The target was kinesin light chain from Rotaria, possibly a single domain of it.

Target sequence: MAMFYNNIGIIYREEKKYFEALDFYEKSLAIDNKHLPADHPNLGTSYNNVGIVHYCLDHYDLALDHYNRSLKIRLKSLPAQHPDISMTYENMGLVYEYKVEMG

Starting antibody Fv, with heavy and light chains each numbered sequentially: VH: EVQLVQSGAEVKKPGASVKVSCKASGYTLTSYSIHWVRQAPGQGLEWIGGIALIFDYAYYRRKFQGRVTMTADTSTSTVYMELSSLRSEDTAVYYCARYRHRRGHLNNAFDYWGQGTLVTVSS VL: DVQVTQSPSSLSASVGDRVTITCRSSQSLLNYNGYNTLSWYLHKPGKAPQLLIYDISRRASGVPDRFSGSGSGTDFTLTISSLQPEDFATYYCLQKYSSIRTFGQGTKVEIK

The predicted pose of the binder on its target:
Amino acid sequence: MAMFYNNIGIIYREEKKYFEALDFYEKSLAIDNKHLPADHPNLGTSYNNVGIVHYCLDHYDLALDHYNRSLKIRLKSLPAQHPDISMTYENMGLVYEYKVEMG
Amino acid sequence: EVQLVQSGAEVKKPGASVKVSCKASGYTLTSYSIHWVRQAPGQGLEWIGGIALIFDYAYYRRKFQGRVTMTADTSTSTVYMELSSLRSEDTAVYYCARYRHRRGHLNNAFDYWGQGTLVTVSS
Amino acid sequence: DVQVTQSPSSLSASVGDRVTITCRSSQSLLNYNGYNTLSWYLHKPGKAPQLLIYDISRRASGVPDRFSGSGSGTDFTLTISSLQPEDFATYYCLQKYSSIRTFGQGTKVEIK
Repeated sequence: MAMFYNNIGIIYREEKKYFEALDFYEKSLAIDNKHLPADHPNLGTSYNNVGIVHYCLDHYDLALDHYNRSLKIRLKSLPAQHPDISMTYENMGLVYEYKVEMG
Repeated sequence: EVQLVQSGAEVKKPGASVKVSCKASGYTLTSYSIHWVRQAPGQGLEWIGGIALIFDYAYYRRKFQGRVTMTADTSTSTVYMELSSLRSEDTAVYYCARYRHRRGHLNNAFDYWGQGTLVTVSS
Repeated sequence: DVQVTQSPSSLSASVGDRVTITCRSSQSLLNYNGYNTLSWYLHKPGKAPQLLIYDISRRASGVPDRFSGSGSGTDFTLTISSLQPEDFATYYCLQKYSSIRTFGQGTKVEIK
């Protein structure tokens, strides 16, 4: 169920229908929160995906909040050089790049 | 303007280490990542790894893990790549490059490159 | 590891020719986390690489409009609509899959 909602979220995100994407990503996250331990790697993925859509909606504080939640989980559950950890850092960097270029 | 200026050519023996520097100017160093790319003679470009300076976090292509270290000195706006246990196959021109992730309006790619540093490993 | 295959390895063409270079990824760059992209670079001996195309299809500043990029999923194309003498170079695609960057092996373009 969660993976199905996540895949629909991807489709809407690619169509730049970000509010619809957010709705489906949040449904996926809600299912994972209900059924998974708080430090489960799938929650790291879910928080990251919600963060991406908030970034695309220019909701930078919410994006960083979700990225930080993802990072906390990933640092506990994955090896230090795992690509998902560096990806999370890169996502957070996008917010800071934007702030510098807009400032 | 943005500039990345690298240290000069190096000649090393097998088993030694080399530390190449990349001095950045014309932009806020900590807001972007710096990456290293090399080209061995007769070969294509090869990504080595990068450092996200705002987080002091470096990550590397798997084949280089354990031999490469990337660091930064933000007080001098300089990034370093150190490659240890050198082999003849490490002979290459080493480039630093800035990576920009900006959505929709600017480059999402390596937009500025250093001039390259030739590292020669020979006995 | 995601692999990137660039073709052809080399080609010869005349000034004015349309040139097409392809990159194929072993995995779709279309994925649910949204970070994957592909960019194109020109590299001449003795010079640093030069960015041509970012985000699959967007030209970098100062790049002539004869250069265009297209593609999605696994298949990506750089097109030079009318080859000029200064376009003699080796061209590289760069795949970004998550945080990992992988260059294609390059395409050498020679002017007849």

All structures and binding outcomes here were predicted, not measured.

## Trial 1: Heavy 54, light 30 and 101

Heavy Ile54→Phe/light Leu30→Val/light Arg101→Pro replaced residues that, respectively, lay against target Tyr96, touched target Glu14 and formed a salt bridge with target Glu90. The predicted consequence for complex formation was a large loss, and the starting design remained the incumbent. The variant could not be placed reliably on the target, so no contacts explained which swap mattered.

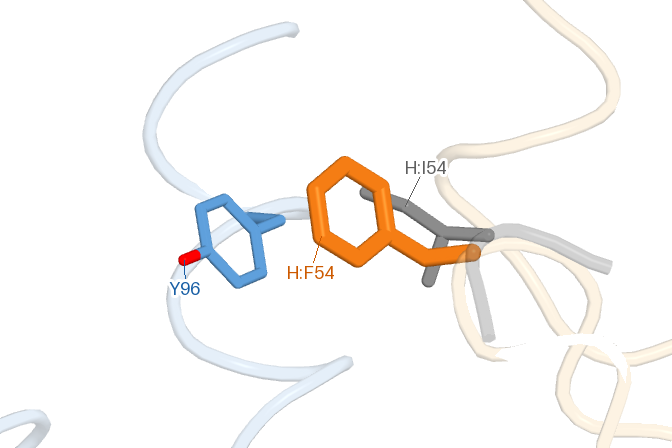
Heavy Ile54→Phe beside target Tyr96, with the old side chain gray, the new one orange and the target blue. Each close-up shows one of several predicted models, with close polar atoms joined by dashes; the text follows the consensus of the predictions, so the two can differ.

## Trial 2: Light 31 and 100

Before light Asn31→Glu/light Ile100→Leu, the asparagine made a backbone hydrogen bond to target Arg13 and the isoleucine rested on target Pro83. With these swaps engineered in, the target was predicted to find the binder a looser partner, and both were dropped. Leucine kept the proline contact, but glutamate only grazed target Ile10. Heavy-chain hydrogen bonds to target Ala80 and Gln81 also disappeared, so lost hydrogen bonding may have contributed.

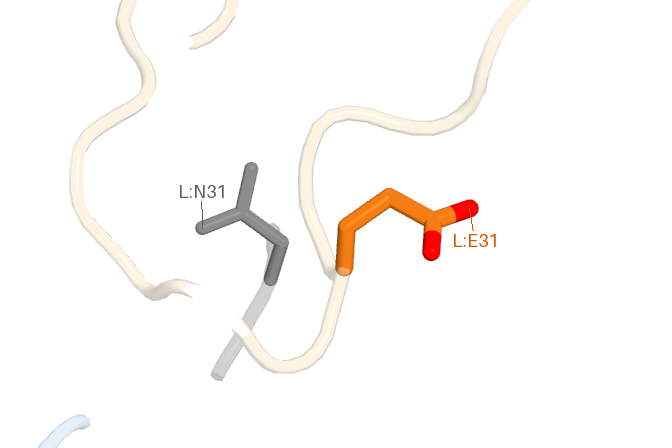
Light Asn31→Glu, with no target residue near enough to draw.

## Trial 3: Heavy 57, light 30 and 100

The swaps were heavy Tyr57→Gln/light Leu30→His/light Ile100→Leu. The tyrosine had hydrogen-bonded to the target Ala80 backbone and covered target Ile85, Ser86 and Tyr89; the light residues touched target Glu14 and Pro83. Carrying all three, the binder was predicted to bind worse than the incumbent, which stayed. Glutamine retained only target Tyr89, histidine brushed Glu14 and leucine kept Pro83. Losing the broad aromatic surface was a plausible cause, though not an isolated one.

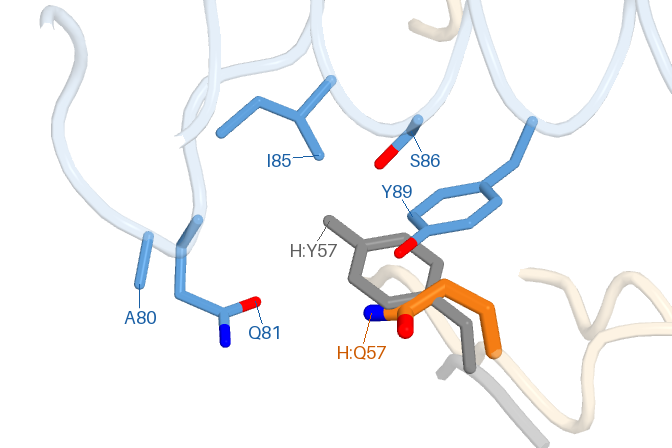
Heavy Tyr57→Gln among target Ala80, Gln81, Ile85, Ser86 and Tyr89.

## Trial 4: Heavy 31 and 100, light 32

Heavy Ser31→Tyr/heavy Arg100→Lys/light Tyr32→Ser changed a serine grazing target Glu97, an arginine paired with target Glu101 and a tyrosine against target Asn6, Ile10 and Thr45. Applied together, they yielded predicted binding about equal to the incumbent's and were not kept. The new tyrosine met target Tyr96, Glu97 and Val100, and lysine paired with Glu97, while the new serine scarcely reached Ile10. Gains and losses may have cancelled.

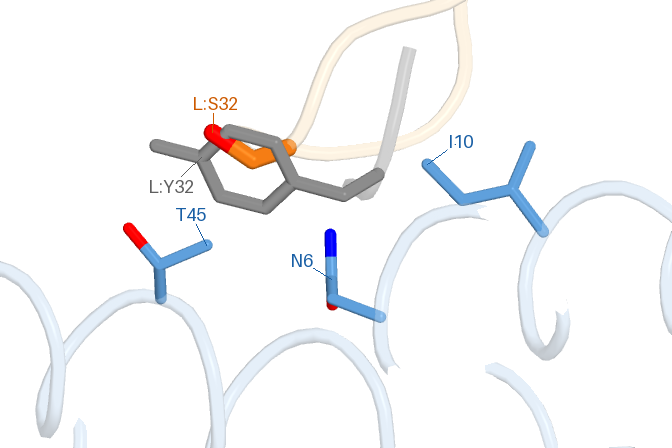
Light Tyr32→Ser near target Asn6, Ile10 and Thr45, with the old binder overlaid on the new pose.

## Trial 5: Light 33

Light Asn33→Asp put a charge where asparagine had skimmed target Asn48, Asn49, Ile52 and Met87. The computed effect on complex formation was negligible, and the incumbent stood. Aspartate gained a backbone hydrogen bond to target Asn48 and a salt bridge to target Arg74, but repulsion from nearby target Asp84 probably offset them.

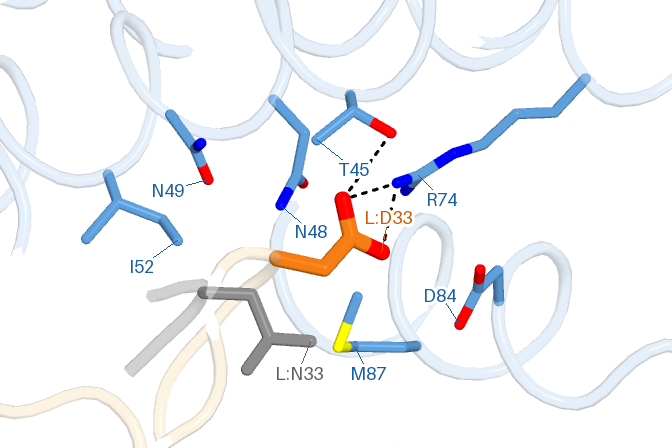
Light Asn33→Asp amid target Asn48, Asn49, Ile52, Arg74, Asp84 and Met87.

## Trial 6: Heavy 32 and 33, light 32

Heavy Tyr32→Lys/heavy Ser33→Asn/light Tyr32→Ser removed the heavy ring from target Glu97 and the light ring from target Asn6, Ile10 and Thr45; heavy Ser33 had no stable partner. The target was predicted to find this version a tighter partner, and it became the incumbent.

Lysine formed salt bridges with target Glu97 and Glu101, a helical turn apart, while the other new residues made only glancing contacts. Heavy Leu106 took over target Ile52 from light Tyr35, and backbone hydrogen bonds to target Arg13 and Gln81 were lost. Matching the acidic patch probably helped, although the lysine was never tested alone.

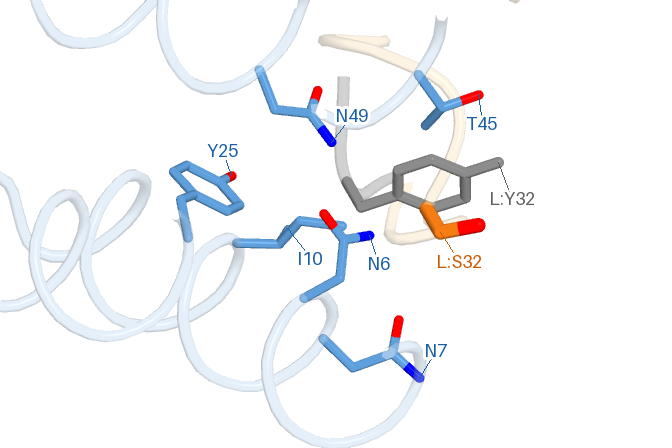
Light Tyr32→Ser near target Asn6, Ile10, Thr45 and Asn49.

## Trial 7: Heavy 99

Heavy Tyr99→Arg replaced a CDR-H3 residue with no lasting target contact. Carrying it, the binder was predicted to bind better than the incumbent and took its place. Arginine lay against target Leu94 and formed a salt bridge with target Glu97. Its long aliphatic stem and charged tip apparently suited a hydrophobic spot bordered by acids.

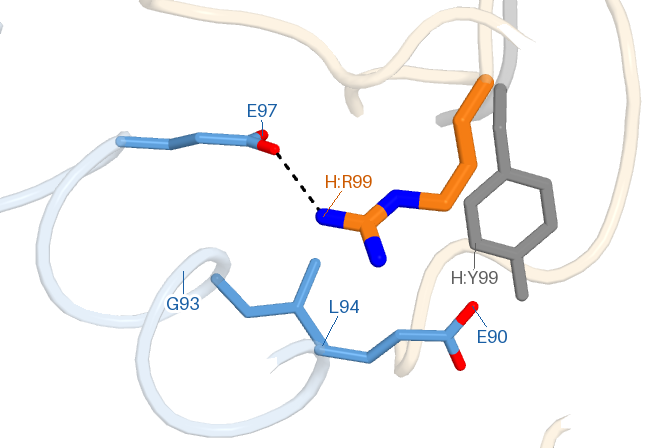
Heavy Tyr99→Arg facing target Glu90, Gly93, Leu94 and Glu97.

## Trial 8: Heavy 31, light 33

Heavy Ser31→Asn/light Asn33→Asp altered two marginal contacts, the first with target Glu97, the second with target Asn48, Arg74, Asp84 and Met87. The pair yielded modelled binding much like the incumbent's and was set aside. The new asparagine settled against target Glu97 and aspartate against target Thr45. Aspartate again paired with target Arg74 close to Asp84, suggesting the same electrostatic trade-off.

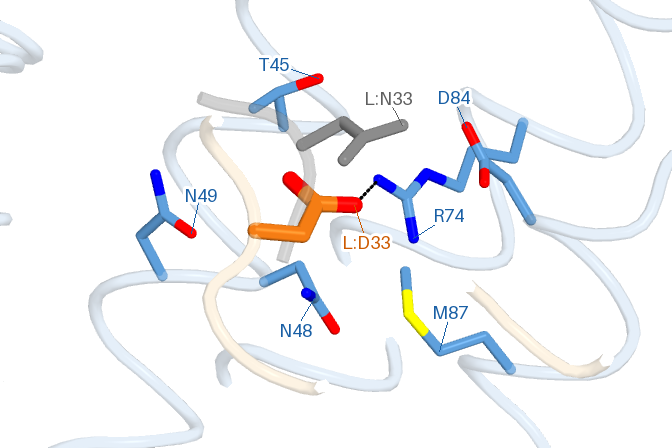
Light Asn33→Asp among target Thr45, Asn48, Arg74, Asp84 and Met87.

## Trial 9: Heavy 52, light 37

Heavy Ala52→Val/light Thr37→Ser changed two residues without steady target contacts. The predicted consequence for complex formation was a gain, and both were carried forward. Valine pressed against target Tyr89 and Glu90, and heavy Arg99 added a salt bridge to that glutamate. The serine still had no partner, so better filling by valine seemed the likelier cause, though the swaps were not separated.

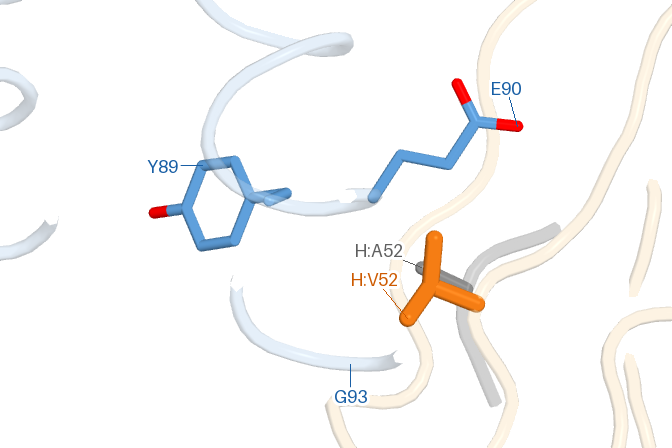
Heavy Ala52→Val beside target Tyr89, Glu90 and Gly93.

## Trial 10: Asparagine at heavy 31

Heavy Ser31→Asn was tried alone, where serine just reached target Glu97. With it built in, the target was expected to find an essentially unchanged partner, so the incumbent remained. Asparagine contacted Glu97 more fully and heavy Arg103 hydrogen-bonded to target Tyr60. However, heavy Arg99 lost target Glu90 and heavy His101 lost its packing against target Glu101, perhaps evening the balance.

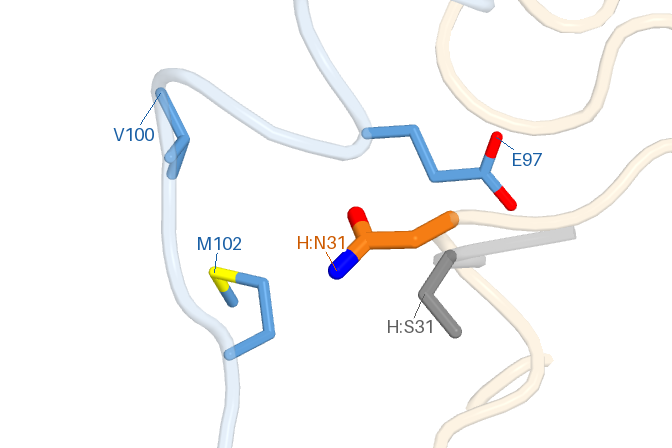
Heavy Ser31→Asn near target Glu97, Val100 and Met102.

## Trial 11: Tyrosine at heavy 31

Heavy Ser31→Tyr placed a ring at the same slight contact with target Glu97. Carrying it, the binder was predicted to bind like the incumbent, which was retained. Tyrosine covered target Glu97 and Val100, and heavy Lys32 regained a salt bridge to Glu97, but heavy His101 again lost packing against target Glu101. Extra bulk here seemed to trade one interaction for another.

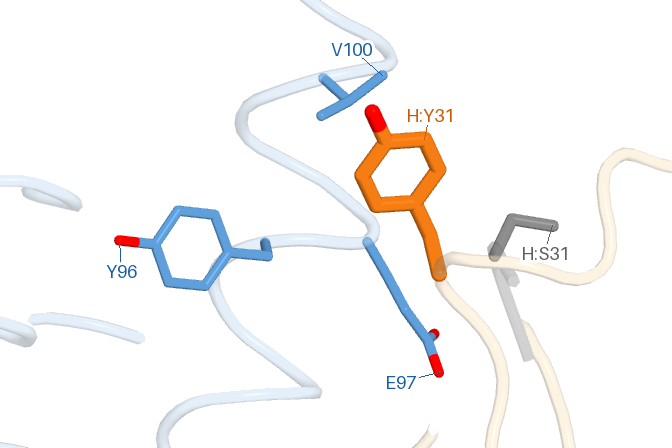
Heavy Ser31→Tyr near target Tyr96, Glu97 and Val100.

## Trial 12: Heavy 52 and 106, light 99

Next came heavy Val52→Tyr/heavy Leu106→Asp/light Ser99→Met. Valine had touched target Tyr89 and Glu90, and leucine target Ile52, Tyr55 and Cys56. Serine had hydrogen-bonded to the target Pro83 backbone while contacting Ser86 and Met87. Together the swaps yielded a far looser predicted binder and were discarded.

The binder shifted, and aspartate held none of leucine's contacts. Tyrosine hydrogen-bonded to target Glu90 as heavy Tyr59 lost that bond, while methionine made packing contacts but lacked serine's hydrogen bond. Either charge at a hydrophobic patch or crowding by the larger residues could have been responsible.

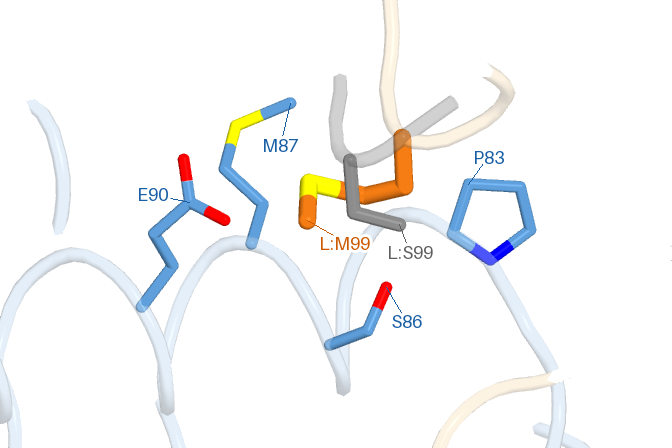
Light Ser99→Met among target Pro83, Ser86, Met87 and Glu90.

## Trial 13: Heavy 28

Heavy Thr28→Ser trimmed a methyl group from a residue with no regular target contact. It made no appreciable difference to predicted complex formation and was not adopted. Serine did not engage the target either, which probably explained the result.

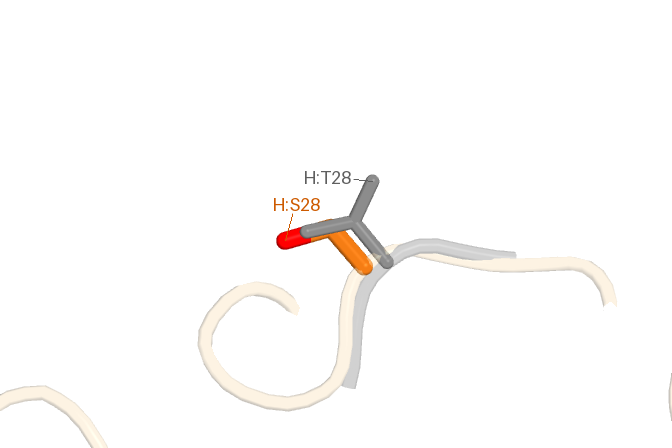
Heavy Thr28→Ser, with no target residue within drawing range.

## Trial 14: Heavy 35

Heavy His35→Lys replaced a histidine that skimmed target Glu90. With this swap, the target was predicted to find much the same partner, and the incumbent held. Lysine formed a salt bridge with Glu90 while heavy Arg99 lost its own, suggesting that one cation merely replaced another. Heavy Arg103 gained target Asp58, but other CDR-H3 contacts with target Leu94 and Glu101 lapsed.

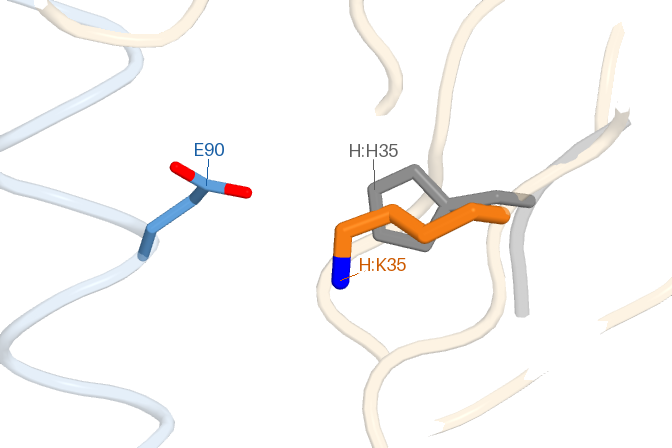
Heavy His35→Lys beside target Glu90.

## Trial 15: Heavy 103, light 34 and 101

Heavy Arg103→Phe/light Gly34→Lys/light Arg101→His changed an arginine hydrogen-bonded to target Tyr98, a glycine whose backbone bonded to target Arg13 and an arginine paired with target Glu90. Carrying these, the binder was predicted to bind far worse than the incumbent, which stayed.

Phenylalanine lay against target Glu97, Tyr98 and Glu101, and lysine exchanged Arg13 for Asp84 and Met87. Histidine hardly reached target Glu90, and heavy Arg99 lost it too, although light Lys96 picked it up. Losing both arginine bridges, or glycine's backbone freedom, may have outweighed the new contacts.

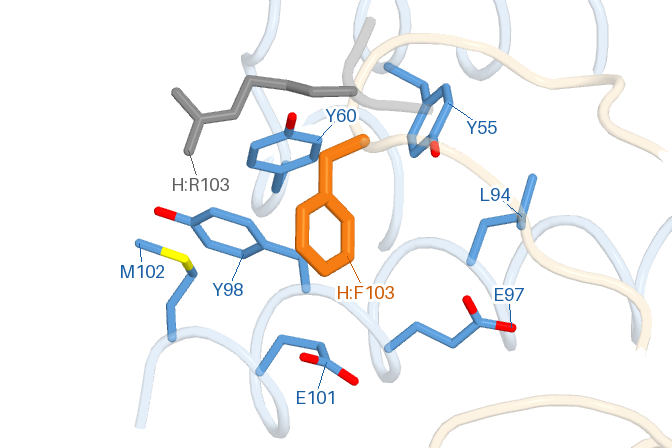
Heavy Arg103→Phe amid target Tyr55, Tyr60, Glu97, Tyr98 and Glu101.

## The final design and what the target wanted

The best design came from trial 9 and was predicted to bind far better than the start. It carried heavy Tyr32→Lys/Ser33→Asn/Ala52→Val/Tyr99→Arg and light Tyr32→Ser/Thr37→Ser.

Final sequence: VH: EVQLVQSGAEVKKPGASVKVSCKASGYTLTSKNIHWVRQAPGQGLEWIGGIVLIFDYAYYRRKFQGRVTMTADTSTSTVYMELSSLRSEDTAVYYCARRRHRRGHLNNAFDYWGQGTLVTVSS VL: DVQVTQSPSSLSASVGDRVTITCRSSQSLLNSNGYNSLSWYLHKPGKAPQLLIYDISRRASGVPDRFSGSGSGTDFTLTISSLQPEDFATYYCLQKYSSIRTFGQGTKVEIK

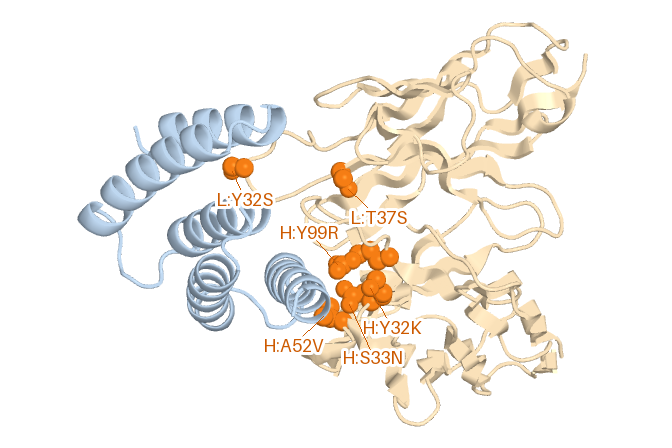
The final complex, with the target pale blue, the binder pale orange and the changed side chains as orange spheres.

The predictions favored positive charge facing target Glu90, Glu97 and Glu101. In the confidently modelled final interface, heavy Arg99 bridged the first two, light Arg101 shared Glu90, and heavy Tyr59 and His101 added hydrogen bonds. Only heavy Arg99 had its benefit isolated.

They also favored hydrophobic and aromatic packing: compact heavy Val52, with heavy Ile54, Phe55 and Tyr57, along the target helix from Ser86 to Tyr96, and heavy Leu106 on target Ile52, Tyr55 and Cys56. Small residues supplied hydrogen bonds, light Ser98 and Ser99 around target Pro83 and light Gly34 at target Arg13.

Enlarging heavy 31, adding lysine at heavy 35 or placing aspartate at light 33 brought no predicted gain. On the weaker evidence of combined swaps, the predictions argued against replacing light Arg101, light Gly34 or heavy Tyr57, making heavy 106 acidic, or putting bulky side chains at heavy 52 and light 99.